Target, the DUF5678 domain-containing protein from Poribacteria bacterium (possibly one domain of it): MREIIKYKPINKREFARKAKAIYETIRDEMEANYMGKIVAIDPETGDYFIGNSGIEAGQKARKRYPDKIFFLIRVGARAYTRL

Starting design, an 88-residue minibinder: QGGYGFFLGSMSPKDRRQFLLELADLLHKEFGMDVKDVKKRIKKAKSPEEAYKILKQAALDFAKKKNFSKKQYKTMYQYFFQLFDFLQ

Here is the predicted structure of the unmutated complex.
Amino acid sequence: MREIIKYKPINKREFARKAKAIYETIRDEMEANYMGKIVAIDPETGDYFIGNSGIEAGQKARKRYPDKIFFLIRVGARAYTRL
Amino acid sequence: QGGYGFFLGSMSPKDRRQFLLELADLLHKEFGMDVKDVKKRIKKAKSPEEAYKILKQAALDFAKKKNFSKKQYKTMYQYFFQLFDFLQ
């Protein structure tokens, strides 16, 4: 099976760090208005997209930026982390 | 250049699994894929990473069975996410 779409390499740690930093700047608004929703964040632009599901948020993000990778997080949920 | 993807590494294992169940429902809606058995396997998978592999393979098998065009493969891949190793 041939892959039609190629993914560019990313620094996963730095990608996640930048996206989490962006989310922190909007956390209070997201929790006030969008508790339980999914946010798709583009750490390169700082843009974000909100959906009732990860699929919905992701589709909105992809429509605007078809060639980017997005960081997904649920509003109000604790991010999974390793120490 | 170019690529698509979502980084699910900040989501809990439960939320990542739920995302895959929602993706299965989307594949059913968009392509008519029967997802009953694959959703049961996703729920029983030992990790979200295994659940992702299960869904990806089921979708690829379905696409092969239906002789998807290049355009259909592109559309299907736009819904999939690569799981990245990450610190949580």

The site centered on the target strand running from Lys68 to Arg74, which paired with a short binder strand at positions 5 to 7. Beside it lay one target helix bearing Ile55, Gly58 and Arg62, and another bearing Lys12, Phe15 and Ala16. All structures and outcomes here were computed by a model and remain unverified by experiment. Mutations refer to the binder, and each mutant was compared with the baseline, the best design up to that point.

## Position 23

Leucine 23 to arginine made predicted binding much weaker. Leu23, in the binder's first helix, had rested against target Ile55, whereas the mutant could not be placed reliably on the target at all. A long, charged side chain probably suited this hydrophobic spot poorly.

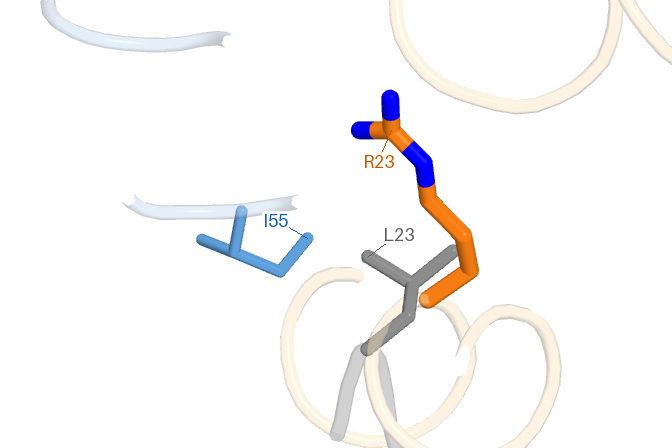
Leucine 23 to arginine near target Ile55, with the old side chain gray, the new one orange and target residues blue. The close-ups each come from a single predicted structure, whose polar contacts are dashed; only those that persist from model to model count as bonds in the text.

## Position 22

Glutamate 22 to aspartate was computed to be favorable and entered the baseline. This first-helix position touched target Ile55 before and after. Aspartate kept the negative charge on a shorter side chain, but the contacts did not explain the gain.

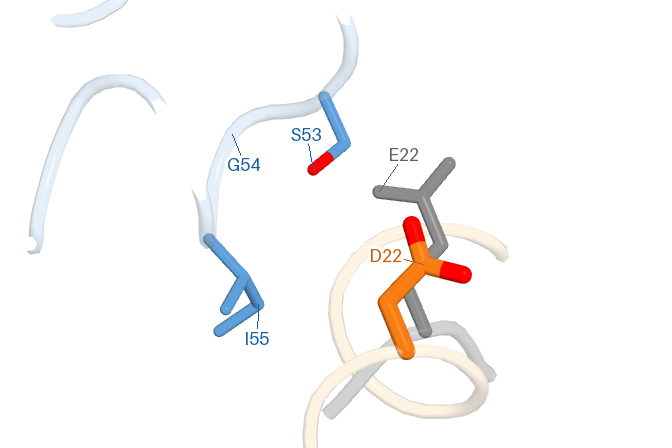
Glutamate 22 to aspartate beside target Ser53, Gly54 and Ile55.

## Position 5

Glycine 5 to leucine gave a poorer predicted binder and was dropped. In the baseline, the backbone of Gly5 hydrogen-bonded to the backbones of target Lys68 and Phe70. Leucine lost this pairing and only grazed Lys68 and Ile69, while the binder shifted and its Phe84 left target Ile10 and Ile69. The added bulk may have hindered the strands' close approach.

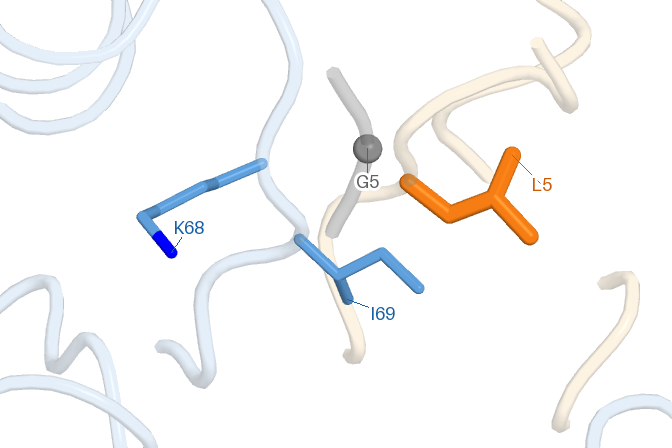
Glycine 5 to leucine beside target Lys68 and Ile69.

## Positions 1 and 4

Glutamine 1 to serine with tyrosine 4 to phenylalanine was expected to enhance affinity, and both were kept. Position 1 went from brushing target Asp67 to brushing Lys8 as well. Just before the binder strand, Phe4 retained the tyrosine's contacts with target Arg62 and Phe70 and added Gly58. Losing the hydroxyl may have let the ring settle closer to that helix, though neither mutation was tried alone.

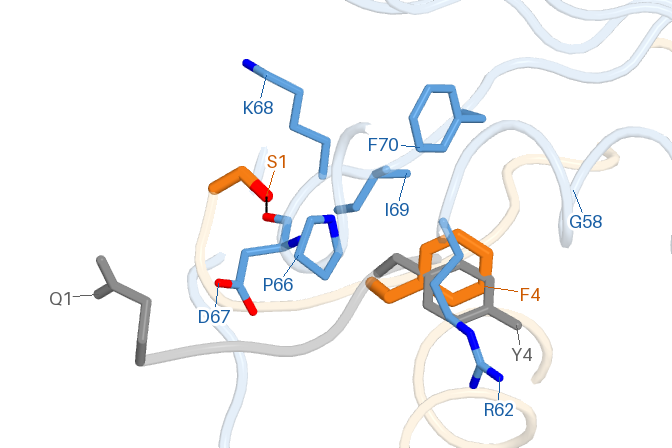
Tyrosine 4 to phenylalanine and glutamine 1 to serine, with target residues including Gly58, Arg62, Asp67 and Phe70.

## Positions 3 and 5

With glycine 3 to asparagine and glycine 5 to leucine, predicted binding was weaker, so the baseline stood. Gly3 had only skimmed the target, while Asn3 met target Tyr7 and formed a backbone hydrogen bond with Pro66. Leu5 lay against Tyr7 and Ile69 and stayed bonded to Phe70, but not to Lys68. Binder Phe4 also lost target Phe70. The new contacts apparently did not repay these losses.

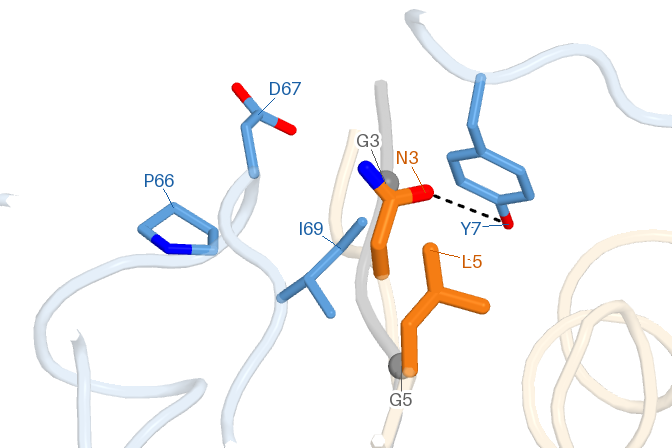
Glycine 3 to asparagine and glycine 5 to leucine near target Tyr7, Pro66 and Ile69, with the old binder overlaid on the new pose.

## Positions 10, 11, 73 and 86

Serine 10 to glycine, methionine 11 to leucine, tyrosine 73 to phenylalanine and phenylalanine 86 to asparagine together gave a better predicted binder, which became the baseline. In the loop after the binder strand, Leu11 covered target Ile73 as well as the Leu72 that methionine had reached. Gly10 gave up the serine's packing on target Phe71 and its hydrogen bonds to Leu72 and Tyr80. Position 73 had no lasting contact in either form, and Asn86 only grazed target Lys12, where phenylalanine had packed. The wider hydrophobic contact at 11 was a plausible contributor, but it was not isolated.

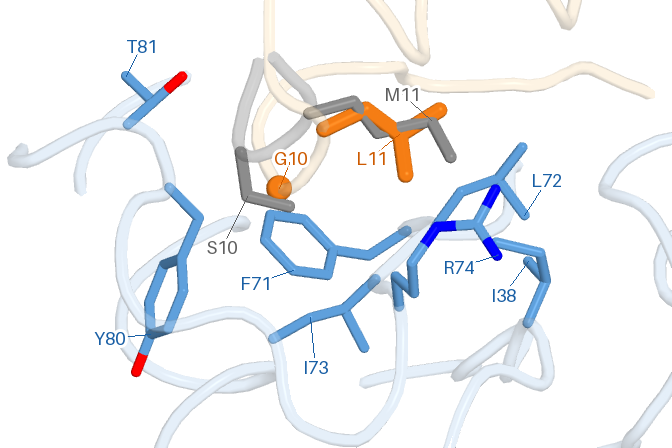
Serine 10 to glycine and methionine 11 to leucine, with target residues including Phe71, Leu72, Ile73 and Tyr80.

## Positions 4, 8, 10 and 87

Phenylalanine 4 to tyrosine, leucine 8 to glutamine, glycine 10 to serine and leucine 87 to histidine were computed to be strongly unfavorable as a set, and were discarded. The binder moved: Tyr4 no longer held target Gly58, Arg62 or Phe70, Gln8 lacked the leucine's contact with Leu72, and binder Gln82 left Ile69. Ser10 regained Phe71 and a hydrogen bond to Leu72, while position 87 still made no stable contact. More polar side chains at 4 and 8 may have loosened the hydrophobic packing.

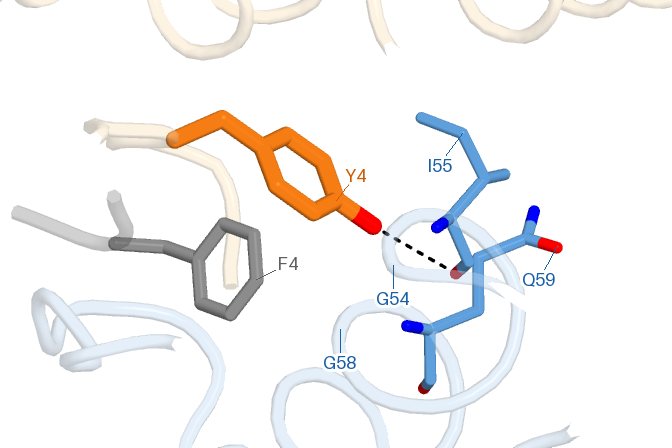
Phenylalanine 4 to tyrosine with target Gly54, Ile55, Gly58 and Gln59, the old binder overlaid on the new pose.

## Positions 3 and 5 on the updated baseline

Glycine 3 to asparagine with glycine 5 to leucine was expected to reduce affinity on this baseline too, and was not kept. Asn3 now hydrogen-bonded to target Tyr7, and Leu5 again traded the Lys68 backbone bond for packing on Tyr7 and Ile69. As the pose shifted, binder Phe4, Leu26 and Phe81 lost target Phe70, Ile55 and Tyr7, respectively. Local gains seemed to come at the expense of the wider fit.

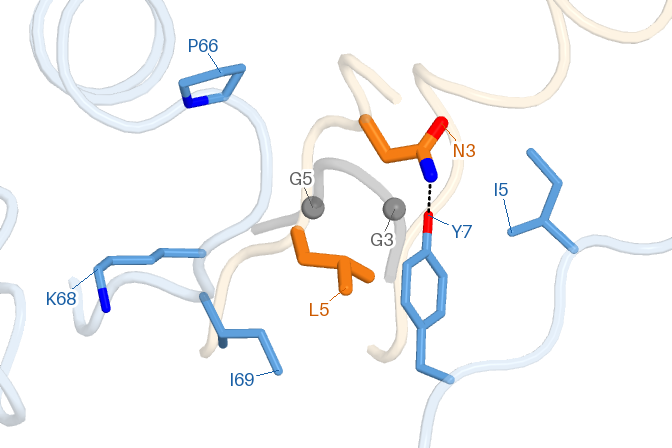
Glycine 3 to asparagine and glycine 5 to leucine near target Tyr7, Lys68 and Ile69, with the old binder overlaid on the new pose.

## Positions 5 and 79

Glycine 5 to leucine with tyrosine 79 to phenylalanine gave a much poorer predicted binder, leaving the baseline unchanged. Leu5 again met target Tyr7 and Ile69 without bonding to Lys68, and binder Phe4 lost Phe70. In the binder's fourth helix, Tyr79 had hydrogen-bonded to target Arg62. Phenylalanine, lacking the hydroxyl, made no lasting contact, which may have deepened the loss.

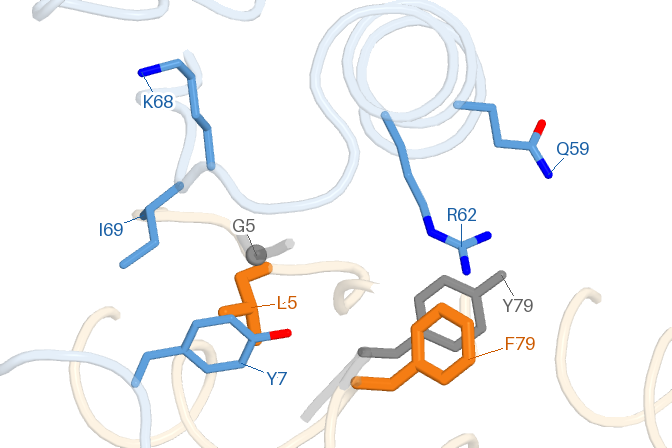
Glycine 5 to leucine and tyrosine 79 to phenylalanine, with target residues including Tyr7, Arg62, Lys68 and Ile69.

## Positions 1, 7, 79 and 82

After serine 1 to glutamine, phenylalanine 7 to tyrosine, tyrosine 79 to aspartate and glutamine 82 to methionine, predicted binding was far weaker, and none was kept. Tyr7 preserved the binder's strand pairing but exchanged target Ala16 for Lys12, perhaps because its hydroxyl fitted poorly among nonpolar neighbors. Asp79 formed a salt bridge with target Arg62, Met82 kept target Tyr7 but lost Ile69, and position 1 remained peripheral. The binder shifted, its Lys74 reaching target Arg2 while Phe4, Leu26 and Phe81 lost contacts. No single cause could be separated out.

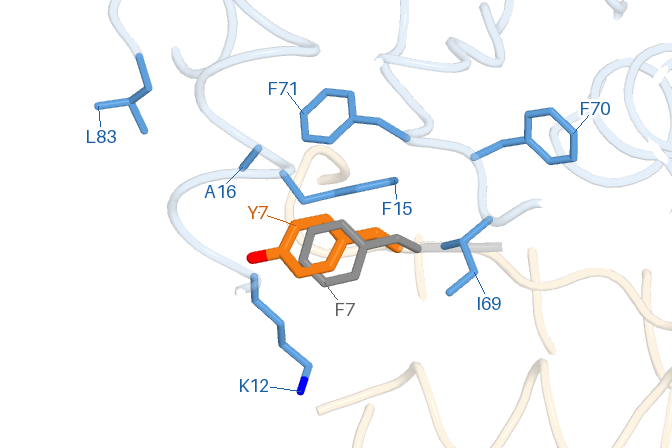
Phenylalanine 7 to tyrosine among target residues including Lys12, Phe15, Ala16 and Phe71.

## Positions 5 and 28

Glycine 5 to leucine with histidine 28 to lysine was expected to reduce affinity sharply and was set aside. Position 28, in the first helix, had no stable target contact either way. Leu5 touched target Ile69 and again lacked the Lys68 bond, and the links from binder Phe4 to Phe70, Tyr79 to Arg62 and Phe81 to Tyr7 disappeared. This fitted the earlier difficulty with leucine, although Lys28 could have contributed indirectly.

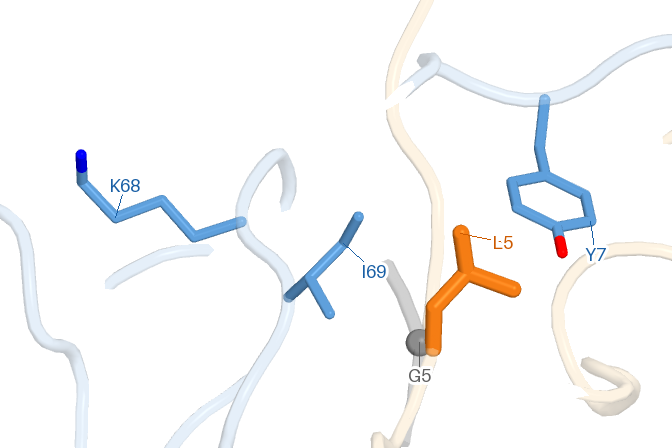
Glycine 5 to leucine near target Tyr7, Lys68 and Ile69.

## Position 52

Tyrosine 52 to leucine left predicted binding about the same, and tyrosine was retained. Neither residue, in the binder's third helix, engaged the target, which probably explained the tolerance.

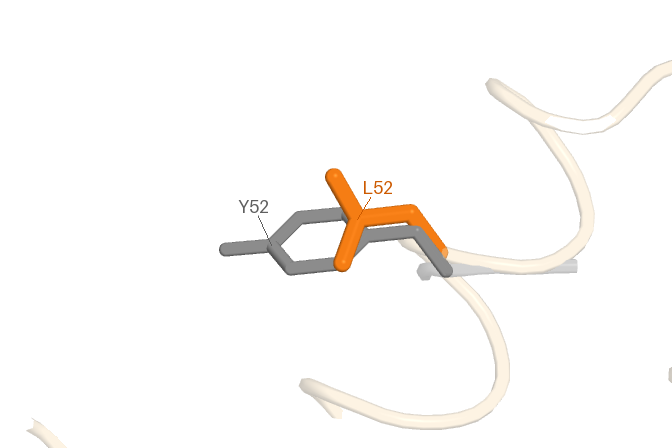
Tyrosine 52 to leucine, with no target residue near enough to draw.

## Positions 6, 7, 11 and 74

Phenylalanine 6 to tryptophan, phenylalanine 7 to leucine, leucine 11 to tyrosine and lysine 74 to arginine were together computed to be unfavorable and were not adopted. Trp6 added target Ile55 to its contacts with Gly58 and Leu72, Leu7 exchanged Ala16 for Lys12, and Tyr11 kept Leu72 and Ile73. Arg74 stayed on target Ile5 and gained a salt bridge to Glu3. Binder Gly9 gained a backbone bond to Leu72, but Phe19 lost its packing there. The larger rings may have crowded Leu72, or leucine may have filled the space at 7 less well.

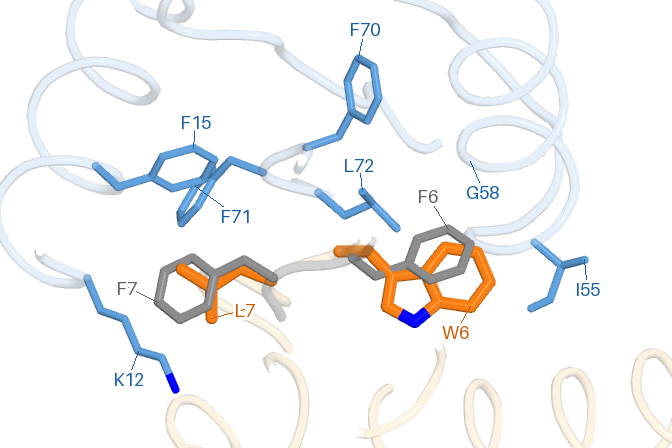
Phenylalanine 7 to leucine and phenylalanine 6 to tryptophan, with target residues including Phe15, Ile55, Phe71 and Leu72.

## Positions 6, 8, 12 and 22

Phenylalanine 6 to lysine, leucine 8 to alanine, serine 12 to threonine and aspartate 22 to alanine produced a far poorer predicted binder, also discarded. No reliable bound arrangement emerged. In the baseline, Phe6 had covered target Gly58 and Leu72, Leu8 had touched Leu72, and Asp22 had touched Ile55, while Ser12 had no stable partner. Adding charge and removing bulk around Leu72 was a likely, though unisolated, cause.

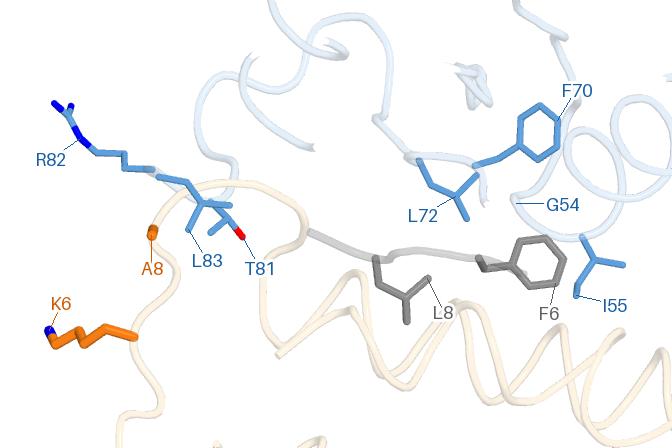
Phenylalanine 6 to lysine and leucine 8 to alanine near target Ile55, Phe70 and Leu72, with the mutant overlaid on the earlier design's pose.

## Position 85

Aspartate 85 to glutamate was computed to be roughly neutral, so aspartate stayed. Both acids, in the binder's tail, only brushed target Lys12, and the extra length brought no salt bridge.

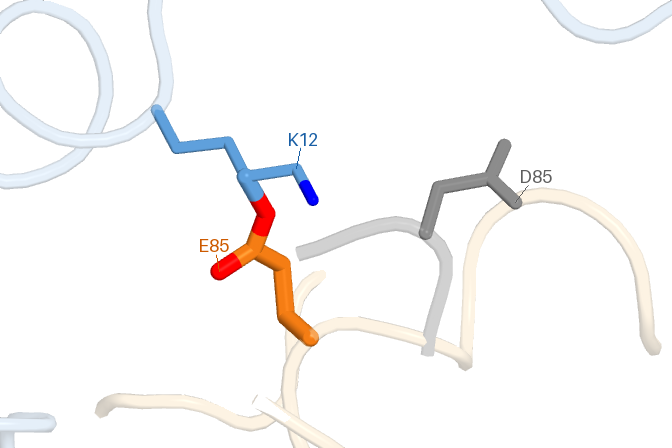
Aspartate 85 to glutamate near target Lys12, with the old binder overlaid on the new pose.

## Position 84

Phenylalanine 84 to arginine was expected to leave affinity essentially unchanged and was not carried forward. In this baseline Phe84 had no lasting target contact, and arginine merely grazed target Tyr7, so little appeared to depend on it.

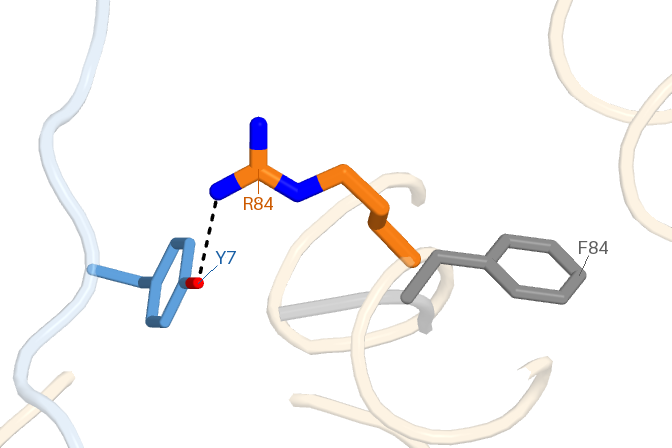
Phenylalanine 84 to arginine near target Tyr7.

## The best design and the target's preferences

The best design carried Ser1, Phe4, Gly10, Leu11, Asp22, Phe73 and Asn86. It was a far better predicted binder than the start, with a confidently modelled interface.

Its sequence: SGGFGFFLGGLSPKDRRQFLLDLADLLHKEFGMDVKDVKKRIKKAKSPEEAYKILKQAALDFAKKKNFSKKQFKTMYQYFFQLFDNLQ

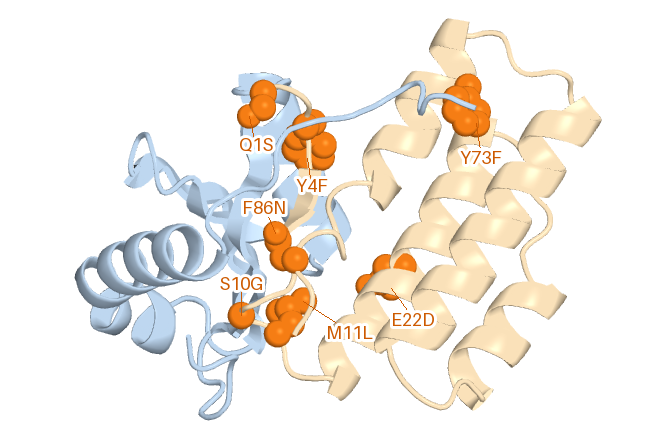
The whole final complex, with the target pale blue, the binder pale orange and side chains that differ from the start as orange spheres.

The predictions favored a binder strand paired with the backbone of target Lys68, Phe70 and Leu72, with glycine at binder position 5. Every mutant with leucine there lost the Lys68 bond and fared worse.

Around that strand they favored nonpolar side chains: Phe4 and Phe6 by target Gly58, Phe7 against Phe15, Ala16 and Phe71, and Leu8 and Leu11 on Leu72. Most of this evidence came from combined mutations. Target Ile55 was covered by binder Phe19, Leu23 and Leu26, with aspartate preferred to glutamate beside them at 22.

At the edges, binder Asp15 and Glu30 formed salt bridges with target Arg74 and Arg62, Tyr79 hydrogen-bonded to Arg62, and Lys74, Tyr77, Phe81 and Gln82 packed around target Ile5 and Tyr7. Positions 52, 84 and 85 tolerated the substitutions tried. The predictions argued against bulk at 5, arginine at 23, polar replacements around Leu72, and new contacts gained at the cost of the existing packing.